The target is apolipoprotein D-like isoform X1 from the sponge Dysidea avara, and the binder is a nanobody. The site combines a largely hydrophobic helical stretch, the surface of several nearby strands, and loops that mix polar and aromatic side chains.

Target sequence: MMMMARYCRLVSLLLAALVTRHVTAIDTVPQLNITQYLGTWYQVYGNLIVDEFTERHCKCVMAHYGALSNGSISVLNACRLKSPDGELNTIRGYAFRPDDKEQGKIEVVFGGKPIGGTNYWVVQLGPPTFNGTYYQYSVVTDPFSANLFVLARNVTEFKQKYDEDVTTILKQQGFTKFYNKPIETYQGNDCMYIKPF

Starting nanobody: QLQLVETGGGLVKPGGSLRLSCVVSGFTISSYAMAWVRQAPGKELEWVSTINEKRTKIYYEDSVRGRFTISTDNAKNTLYLQMSSLKPEDTAVYYCARIEIDGGPFGFTLDPWGQGTQVTVSS

This is the structural model for those sequences.
């Protein structure tokens, strides 16, 4: 009885502390090698807000990240509107990592100057190829866990090797809400991808 | 200067009603999708409701569907959240926000935000 009473009080205090600590955002990856992150990515999953409220219905979503001479990252995002051969939609920008101690938190800028806040949070990342040349998949969100982008170098390989493990972790990470749950992106063989340059 | 000011919060008994207002200056709300979000003590930010710029699509979080109504008055440049059948679980700071959807395929930001208005549902 005495030990149970102390345990109940400790559990109540721990629950209260856990509640106050839940004001913080999702954990990001502790390490991210920028060189191994560069290159072309294909989106496997996105989320409802982008598709529903943009009315663009992007197909064949891709991104290309390159190195800039100042250590920043060039960004090219592209999709095909409404069909795999539809009107091309692109946006260009740059990215940088403002805090080397927070390797998974990146700021992407589309025009203008940085506003002093990271908006590209890598929350799953794996694995490099032989000799660690580049990552095979990445899961990206924002500080509010409102956006979701699951990116792969090869969509077919991702679906075969990583999909089950990655999507299981997505549920544990809280990507289960109407606005952030994973929605499959069309990446068929009829996609007309842009050249990155 | 871009500014959003939330008002209409307060203390209310369970089952009660409140109407939150968000008065916007510096931009025209009819040109943007808008959202209500909330944060309870010790919890992550939760999306409550979203309305697109053309006002043809409205979305509600499941826990508030049927109890809350998002709306706008473009003449007053004001966003509203009508809340009814309030529950203790609705206790939070409520923020209005602009959804900035730029021309890219990769998402949105909530920018700017209001200062928030406290809603407390308690006996």
């Amino acid at each position: 009885m005495m030990m149970m009473a102390r345990y109940c009080r400790l559990v109540s205090l721990l629950l209260a502390a856990l509640v106050t600590r839940h004001v913080t955002a999702i954990d990001t990856v502790p390490q991210l090698n920028i060189t191994q992150y560069l290159g072309t990515w294909y989106q496997v999953y996105g989320n409802l807000i982008v598709d529903e409220f943009t009315e663009r219905h992007c197909k064949c979503v891709m991104a290309h990240y390159g190195a800039l001479s100042n250590g920043s990252i060039s960004v090219l995002n592209a999709c095909r509107l409404k069909s795999p051969d539809g009107e091309l939609n692109t946006i260009r920008g740059y990215a940088f990592r403002p805090d080397d101690k927070e390797q998974g938190k990146i700021e992407v800028v589309f025009g203008g100057k940085p506003i002093g806040g990271t908006n590209y949070w890598v929350v799953q990342l794996g694995p490099p190829t032989f000799n660690g040349t580049y990552y095979q998949y990445s899961v990206v969100t924002d500080p509010f866990s409102a956006n979701l982008f699951v990116l792969a170098r090869n969509v077919t390989e991702f679906k075969q090797k990583y999909d089950e493990d990655v999507t299981t972790i997505l549920k544990q990470q809280g990507f289960t809400k109407f606005y952030n749950k994973p929605i499959e992106t069309y990446q068929g063989n009829d996609c007309m991808y842009i050249k990155p340059f | 200067q871009l500014q959003l000011v939330e008002t209409g919060g307060g203390l209310v008994k369970p089952g009660g009603s409140l109407r939150l207002s968000c008065v916007v200056s510096g931009f025209t709300i009819s040109s943007y999708a808008m959202a209500w979000v909330r944060q309870a003590p010790g919890k992550e930010l939760e999306w409550v409701s979203t309305i697109n710029e053309k006002r043809t699509k409205i979305y509600y979080e499941d826990s508030v569907r049927g109890r809350f109504t998002i709306s706008t008055d473009n003449a007053k440049n004001t966003l509203y959240l009508q809340m009814s059948s309030l529950k203790p679980e609705d206790t939070a700071v409520y923020y209005c926000a602009r959804i900035e959807i730029d021309g890219g395929p990769f998402g949105f930001t909530l920018d700017p935000w209001g200062q928030g208005t406290q809603v407390t549902v308690s006996s």

All structures here are computed, and each change is judged by how a prediction model rates the interface, not by measurement. Residues are numbered sequentially along each chain, with no antibody numbering scheme. Each round makes replacements in the parent, the best nanobody so far, and is compared with it.

What happens when CDR2 takes p.Thr50Leu and p.Tyr59Asn together? Thr50 rests against target Phe53, while Tyr59 touches the target's Leu48, Phe53 and Phe178. The variant is predicted to bind better and becomes the parent. Leu50 reaches target Ile49 and Phe178 as well as Phe53, and Asn59 keeps both phenylalanines. The nanobody shifts, losing the salt bridge from its Lys57 to target Glu52. Fuller hydrophobic packing may outweigh that loss, though neither replacement can be credited alone.

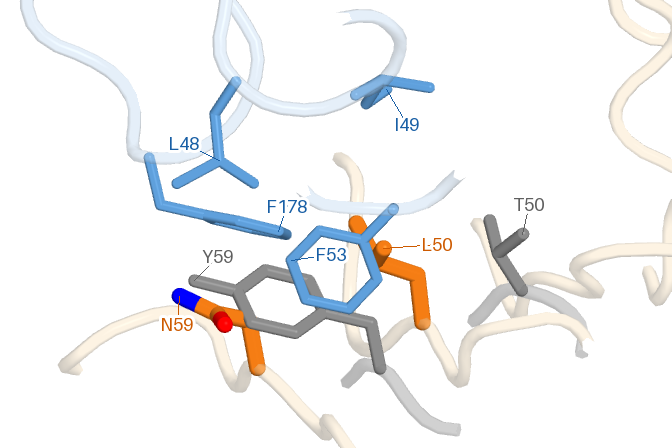
The replacements p.Thr50Leu and p.Tyr59Asn, with old side chains gray, new ones orange, and target Leu48, Ile49, Phe53 and Phe178 blue. In every panel, a dashed line is a polar contact in that particular model; the text follows the consensus of the predictions, so the two can differ.

How does CDR3 respond to p.Pro105Gly? The proline lies against target Asn77. The modelled interaction gets stronger, and the replacement is carried forward. Gly105 only grazes target Val50 and Arg56, but the pose adjusts and the backbone of neighboring Gly104 gains a hydrogen bond to target Asn89. Proline restricts backbone angles, so glycine probably lets the loop settle into a closer fit.

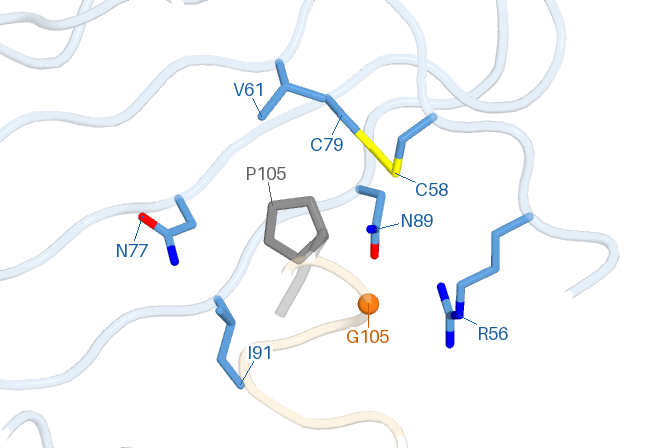
The site of p.Pro105Gly, near target Arg56, Asn77 and Asn89.

What does an added hydroxyl do in p.Phe108Tyr? This CDR3 phenylalanine contacts target Ile49, Ala146 and Asn147, and its backbone hydrogen-bonds to Asn147. The change is computed to be unfavorable. Tyrosine keeps those interactions, adds target Asn47 and hydrogen-bonds to the backbone of Ala146, so the contacts alone do not explain the result. Taking the hydroxyl out of water may cost more than the new bond returns.

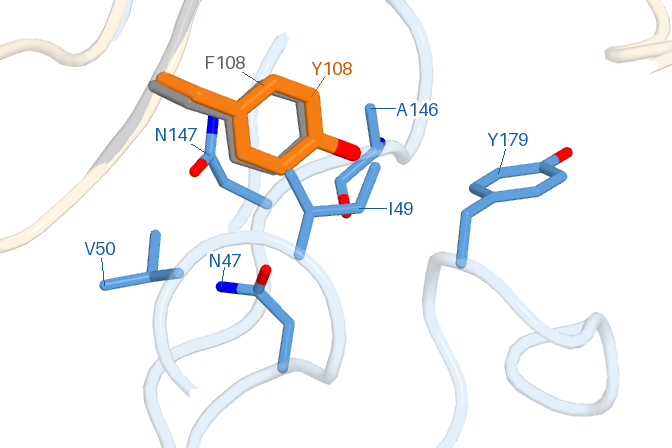
A view of p.Phe108Tyr among target Asn47, Ile49, Ala146 and Asn147.

What about a pair of tyrosines, p.Asn59Tyr and p.Phe106Tyr? Asn59 touches target Phe53 and Phe178, while Phe106 in CDR3 sits on the target's strands at Val61, Asn77, Ala78, Cys79 and Ile91. This design is inferior by the score. Both tyrosines retain those partners, and in a shifted pose Tyr106 hydrogen-bonds to target Ala78, Cys79 and Asn89. Burying a polar group may again be costly, but the return to Tyr59 could also contribute.

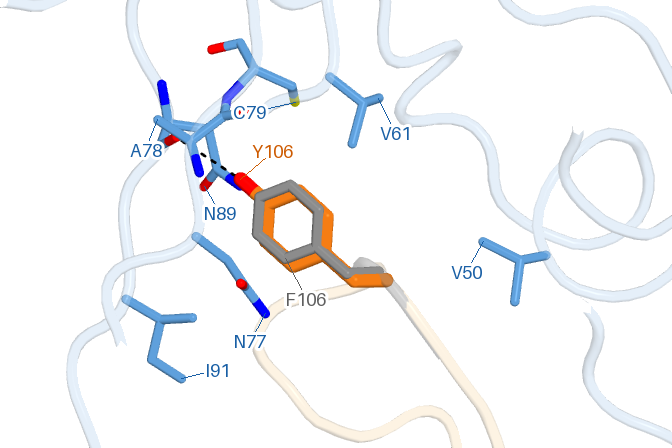
The replacement p.Phe106Tyr beside target Val61, Ala78, Cys79 and Asn89.

How does p.Leu50Tyr fare alongside p.Phe106Ser? Leu50 meets target Ile49, Phe53 and Phe178, and Phe106 covers the strand patch around target Val61. The pair is predicted to weaken binding. Tyr50 keeps leucine's partners and adds a hydrogen bond to target Glu52, whereas Ser106 touches only target Phe149 as the nanobody moves. Losing the large ring from the strands is the likelier cause.

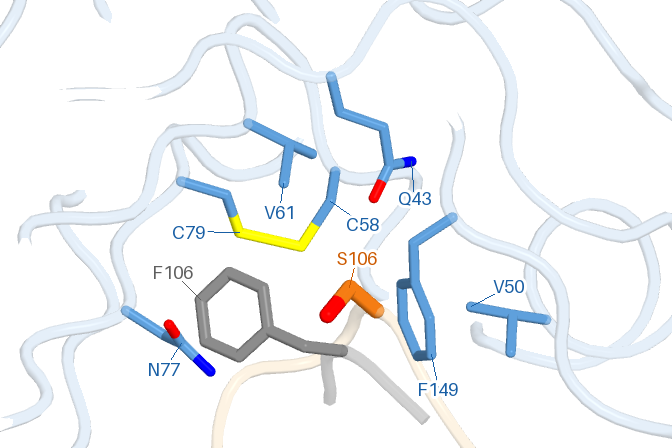
A close-up of p.Phe106Ser with target Val61, Asn77, Cys79 and Phe149.

What follows from p.Gly104Gln with p.Phe106Leu? The backbone of Gly104 bonds to target Asn89, and Phe106 spans the patch that includes target Val61 and Ile91. The modelled interaction gets weaker. In the altered pose, Gln104 leans on target Asn77 and Ile91 without the Asn89 bond. Leu106 touches target Val61, Asn77 and Phe149, giving up Ala78, Cys79 and Ile91. Either a less flexible turn or the missing flat ring could be responsible.

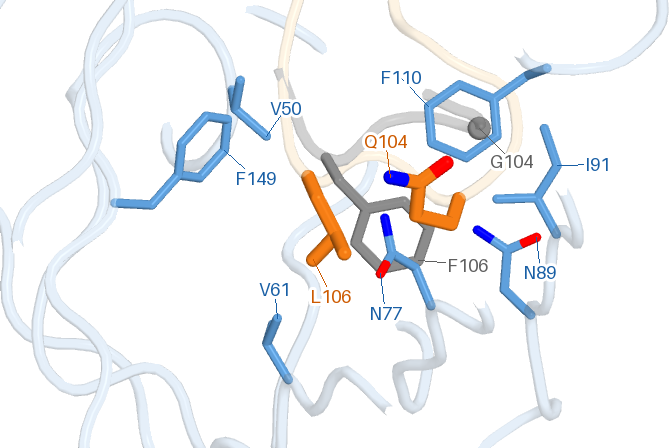
The pair p.Gly104Gln and p.Phe106Leu near target Val61, Asn77, Asn89 and Ile91.

How do two leucines, p.Asn52Leu and p.Phe108Leu, affect the fit? Asn52 in CDR2 contacts target Phe53, and Phe108 lies among target Ile49, Ala146 and Asn147. The variant is predicted to bind far worse. It cannot be placed reliably on the target, so there are no new contacts to interpret. Hydrophobicity alone may be insufficient at position 108, although the loss of Asn52 may matter too.

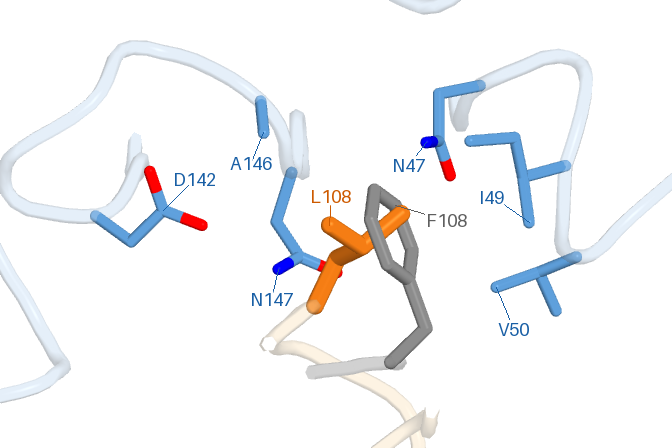
The replacement p.Phe108Leu, laid onto the parent's pose, by target Ile49, Ala146 and Asn147.

What comes of removing a charge with p.Asp111Ala? This CDR3 aspartate forms a salt bridge with target Arg6. Predicted binding is about the same, and the parent stays. The pose shifts, and Ala111 has no consistent contact with the target. The bridge apparently contributes little, as is common when water competes for both charges.

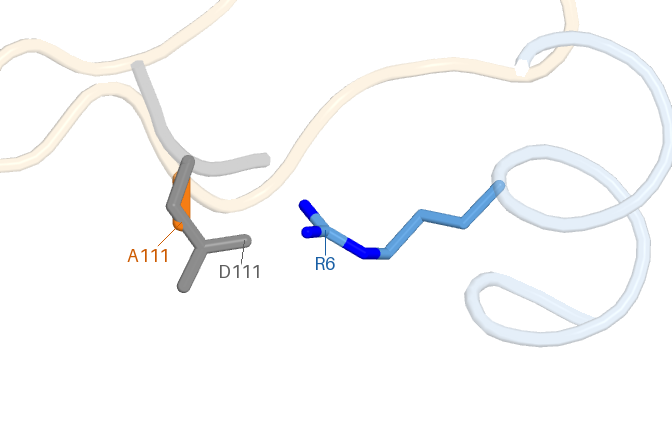
The site of p.Asp111Ala, with target Arg6.

What if p.Ala33Gly accompanies p.Leu50Tyr? Ala33 in CDR1 makes no lasting contact, while Leu50 touches target Ile49, Phe53 and Phe178. The combination is superior by the score and becomes the parent. Tyr50 adds target Tyr179 and a hydrogen bond to target Glu52. Gly33 just brushes target Phe53, and the nanobody's Ile99 and Ile101 now meet that ring as the pose changes. Glycine may make room for this arrangement. The result also suggests that Ser106 was the liability when Tyr50 appeared earlier, though Tyr50 has not been tested alone.

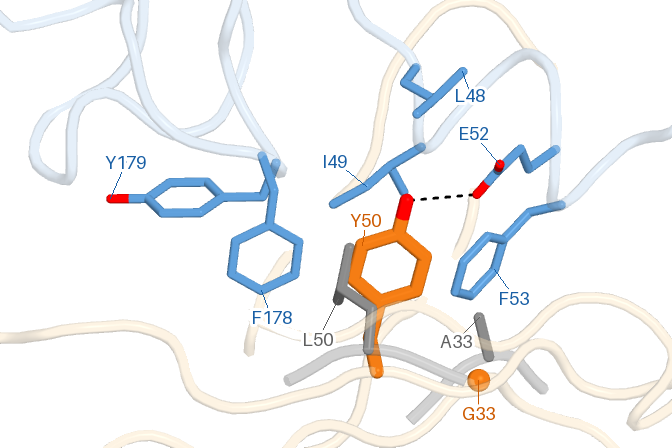
The pair p.Ala33Gly and p.Leu50Tyr with target Ile49, Glu52, Phe53 and Tyr179.

Where do p.Ile101Val and p.Phe108Glu lead? Ile101 in CDR3 rests on target Phe53 and Thr54, and Phe108 sits between target Ile49 and the Ala146 loop. The pair is computed to be strongly unfavorable, and no dependable complex emerges. Valine trims just one carbon, so a charge in the ring's largely nonpolar setting seems the greater disturbance.

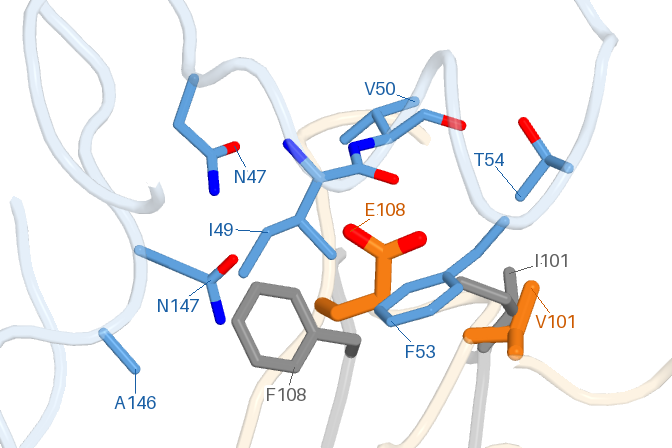
A view of p.Ile101Val and p.Phe108Glu with target Ile49, Phe53, Thr54 and Ala146.

What is the effect of p.Gly33Tyr with p.Glu53Leu? The nanobody's Gly33 and Glu53 each make only glancing contact with the target's Phe53. The modelled interaction gets much weaker. Tyr33 now presses on that ring, while Leu53 finds no steady partner. The pose moves, separating the nanobody's Tyr50 from target Tyr179 and its Asn52 from target Phe53. Bulk at position 33 plausibly gains a contact by displacing more useful ones.

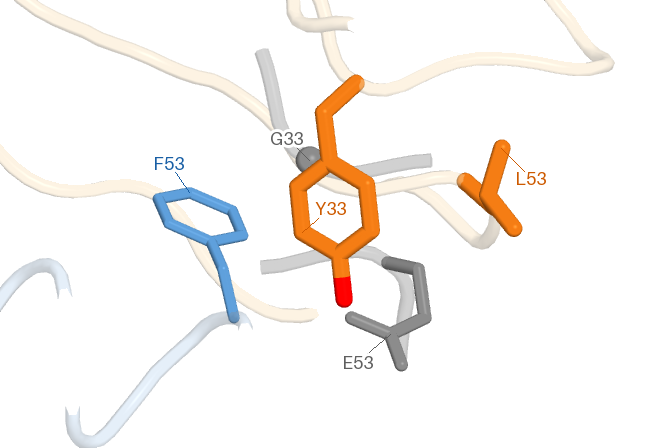
The nanobody's p.Gly33Tyr and p.Glu53Leu around target Phe53.

How does the design take p.Thr56Ser and p.Phe106Asp? Thr56 in CDR2 has no regular partner, whereas Phe106 covers target Val61, Ile91 and their strand neighbors. This variant is far inferior by the score. Its placement is too uncertain to read contacts from, but a short, charged aspartate on a mostly hydrophobic patch is a more likely culprit than the conservative serine.

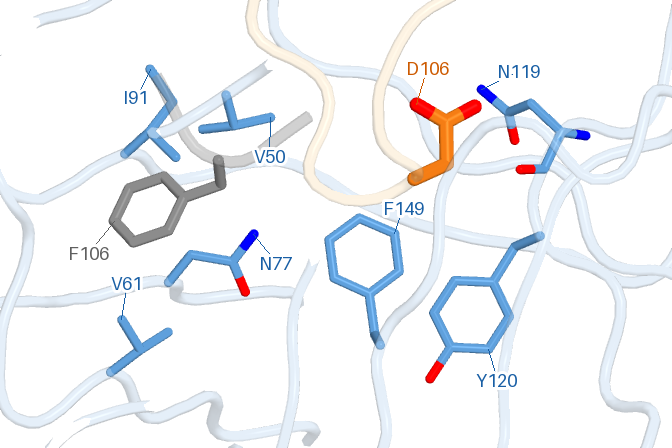
The replacement p.Phe106Asp, laid onto the parent's pose, near target Val61, Asn77 and Ile91.

What happens to the CDR3 turn with p.Gly103Glu and p.Gly104Pro? Gly103 skims target Ile91, and the backbone of Gly104 bonds to target Arg56 and Asn89 in this parent. The design is predicted to bind worse. Glu103 forms a salt bridge with Arg56, and the nanobody's Lys54 gains another with target Glu55. Pro104 keeps the Asn89 bond and touches target Thr90 and Ile91, but loses the bond to Arg56. The shifted pose looks well connected, so the cost may lie in constraining a flexible turn.

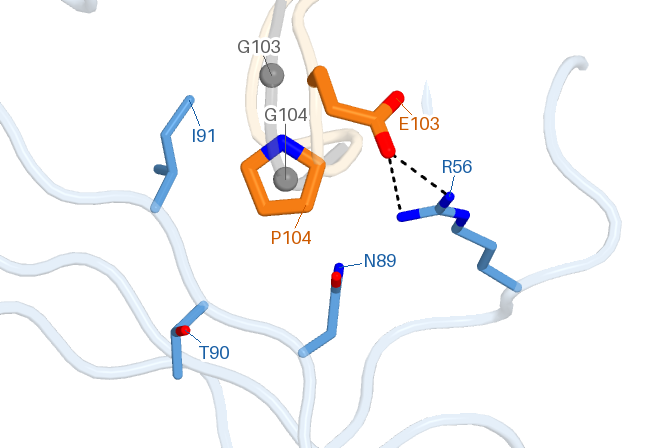
The pair p.Gly103Glu and p.Gly104Pro beside target Arg56, Asn89, Thr90 and Ile91.

And p.Gly105Glu together with p.Phe108Ser? Gly105 lightly contacts target Val50 and Arg56, while Phe108 engages target Ile49, Ala146 and Asn147. These replacements are predicted to weaken binding greatly, leaving no trustworthy bound arrangement. Serine cannot fill the space of a phenyl ring, and glutamate may also disturb the turn, but their shares cannot be separated.

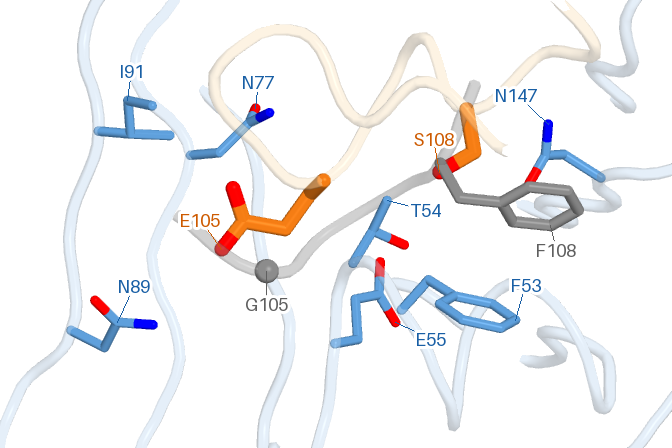
A close-up of p.Gly105Glu and p.Phe108Ser with target Thr54, Asn89 and Asn147.

What do the conservative replacements p.Tyr50Phe and p.Ile101Leu do? Tyr50 touches target Ile49, Phe53, Phe178 and Tyr179 and bonds to Glu52, while Ile101 meets target Phe53 and Thr54. The modelled interaction gets weaker. Leu101 keeps both partners, but Phe50 retains only Ile49 and Phe178 in a shifted pose. Although the nanobody's Asn59 picks up a bond to Glu52, the pattern suggests that the tyrosine hydroxyl helps seat its ring. Leucine's different shape may also count.

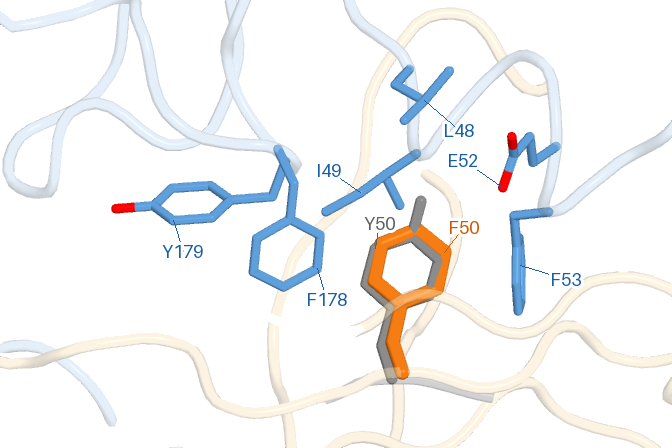
The replacement p.Tyr50Phe among target Ile49, Glu52, Phe53, Phe178 and Tyr179.

How do p.Phe106Leu and p.Phe108Tyr behave in combination? Phe106 occupies the target's strand patch, and Phe108 adjoins target Ile49, Ala146 and Asn147. Together they are computed to be highly unfavorable. Leu106 touches target Cys58, Val61 and Asn77 and makes a backbone bond to Asn47, but leaves Ala78, Cys79 and Ile91. Tyr108 again bonds to the backbone of target Ala146, and the nanobody's Tyr50 loses target Tyr179. Two imperfect fits may be compounding each other.

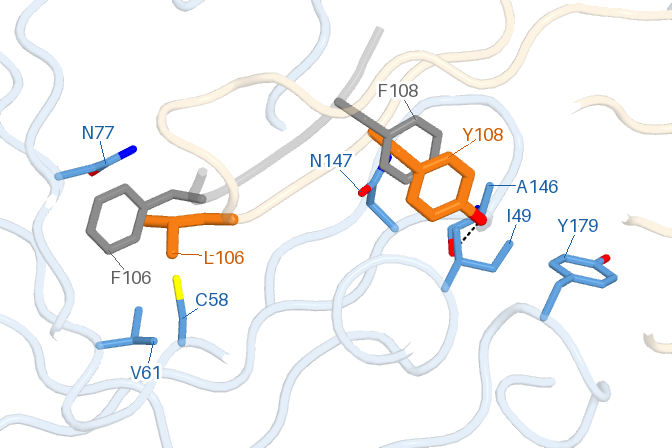
The pair p.Phe106Leu and p.Phe108Tyr with target Ile49, Val61, Asn77 and Ala146.

What if p.Phe106Leu comes with p.Gly33Ala instead? Gly33 sits at the edge of target Phe53, and Phe106 lies across the strands. This variant is predicted to bind much worse. Ala33 makes no stable contact, while Leu106 bonds through its backbone to target Asn47 and keeps only Val61 and Asn77 of the patch. Reduced coverage is a recurring feature of Leu106, though the restored methyl at position 33 could add to the penalty.

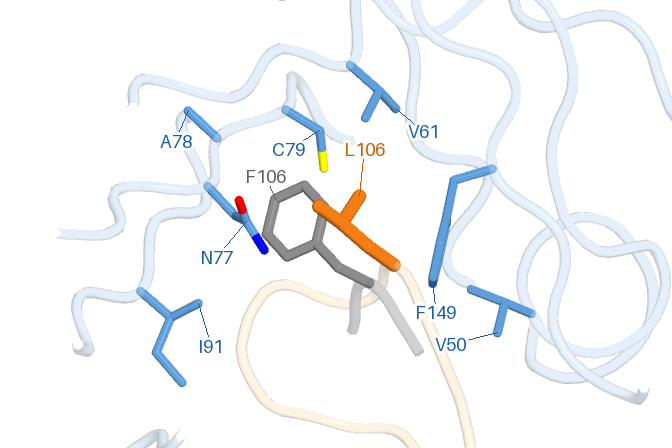
A view of p.Phe106Leu against target Val61, Asn77, Ala78, Cys79 and Ile91.

What does p.Phe108Asn do on its own? The parent's residue nestles against target Ile49, Ala146 and Asn147, with a backbone bond to the last of these. The modelled interaction gets far weaker, and the nanobody has no well-defined position. Here the loss belongs to position 108 alone. A small polar amide presumably cannot replace the ring's packing, which supports the same reading of the glutamate and serine variants.

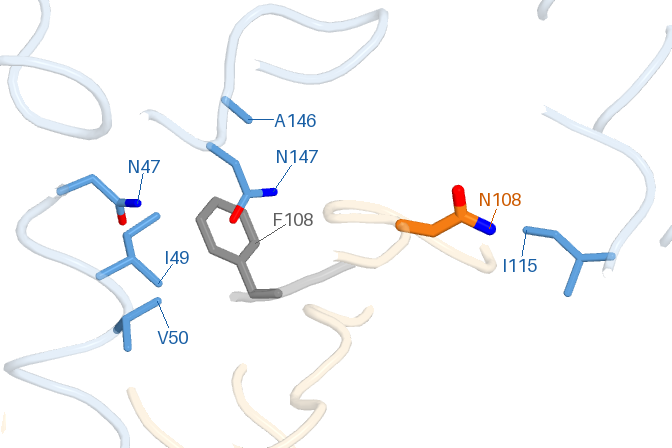
The replacement p.Phe108Asn, laid onto the parent's pose, near target Ile49, Ala146 and Asn147.

The best design overall is the parent that emerges from the round pairing Gly33 with Tyr50. Relative to the start it carries p.Ala33Gly, p.Thr50Tyr, p.Tyr59Asn and p.Pro105Gly. It is predicted to bind far better, and its interface is modelled with confidence.

Final nanobody: QLQLVETGGGLVKPGGSLRLSCVVSGFTISSYGMAWVRQAPGKELEWVSYINEKRTKINYEDSVRGRFTISTDNAKNTLYLQMSSLKPEDTAVYYCARIEIDGGGFGFTLDPWGQGTQVTVSS

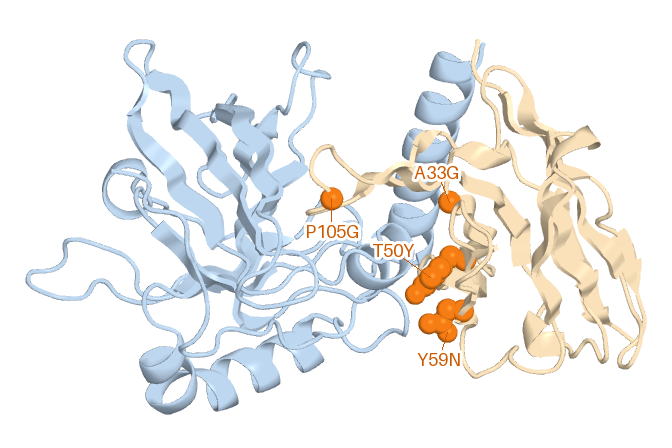
The whole final complex, with the target pale blue, the nanobody pale orange, and side chains that differ from the start as orange spheres.

Against this target, the predictions favor two phenylalanines in CDR3. Phe106 covers the target's strands at Val61, Asn77, Ala78, Cys79 and Ile91, while Phe108 fits against target Ile49, Ala146 and Asn147. Every variant that alters either ranks lower, although only position 108 is tested in isolation. At the target's helix, they favor Tyr50, whose ring joins a hydrophobic cluster and whose hydroxyl reaches target Glu52. Around it, the nanobody's Asn52, Ile99 and Ile101 meet target Phe53, and its Trp47, Asn59 and Glu61 meet target Phe178.

The predictions also favor glycine at nanobody position 33, at least alongside Tyr50, and a flexible glycine turn at 103 to 105 that offers its backbone to target Arg56 and Asn89. They argue against bulk at 33, proline in that turn, and smaller, charged or hydroxyl-bearing side chains at 106 and 108. Extra hydrogen bonds and salt bridges are no reliable guide here, since several variants gain them and are still predicted to bind worse.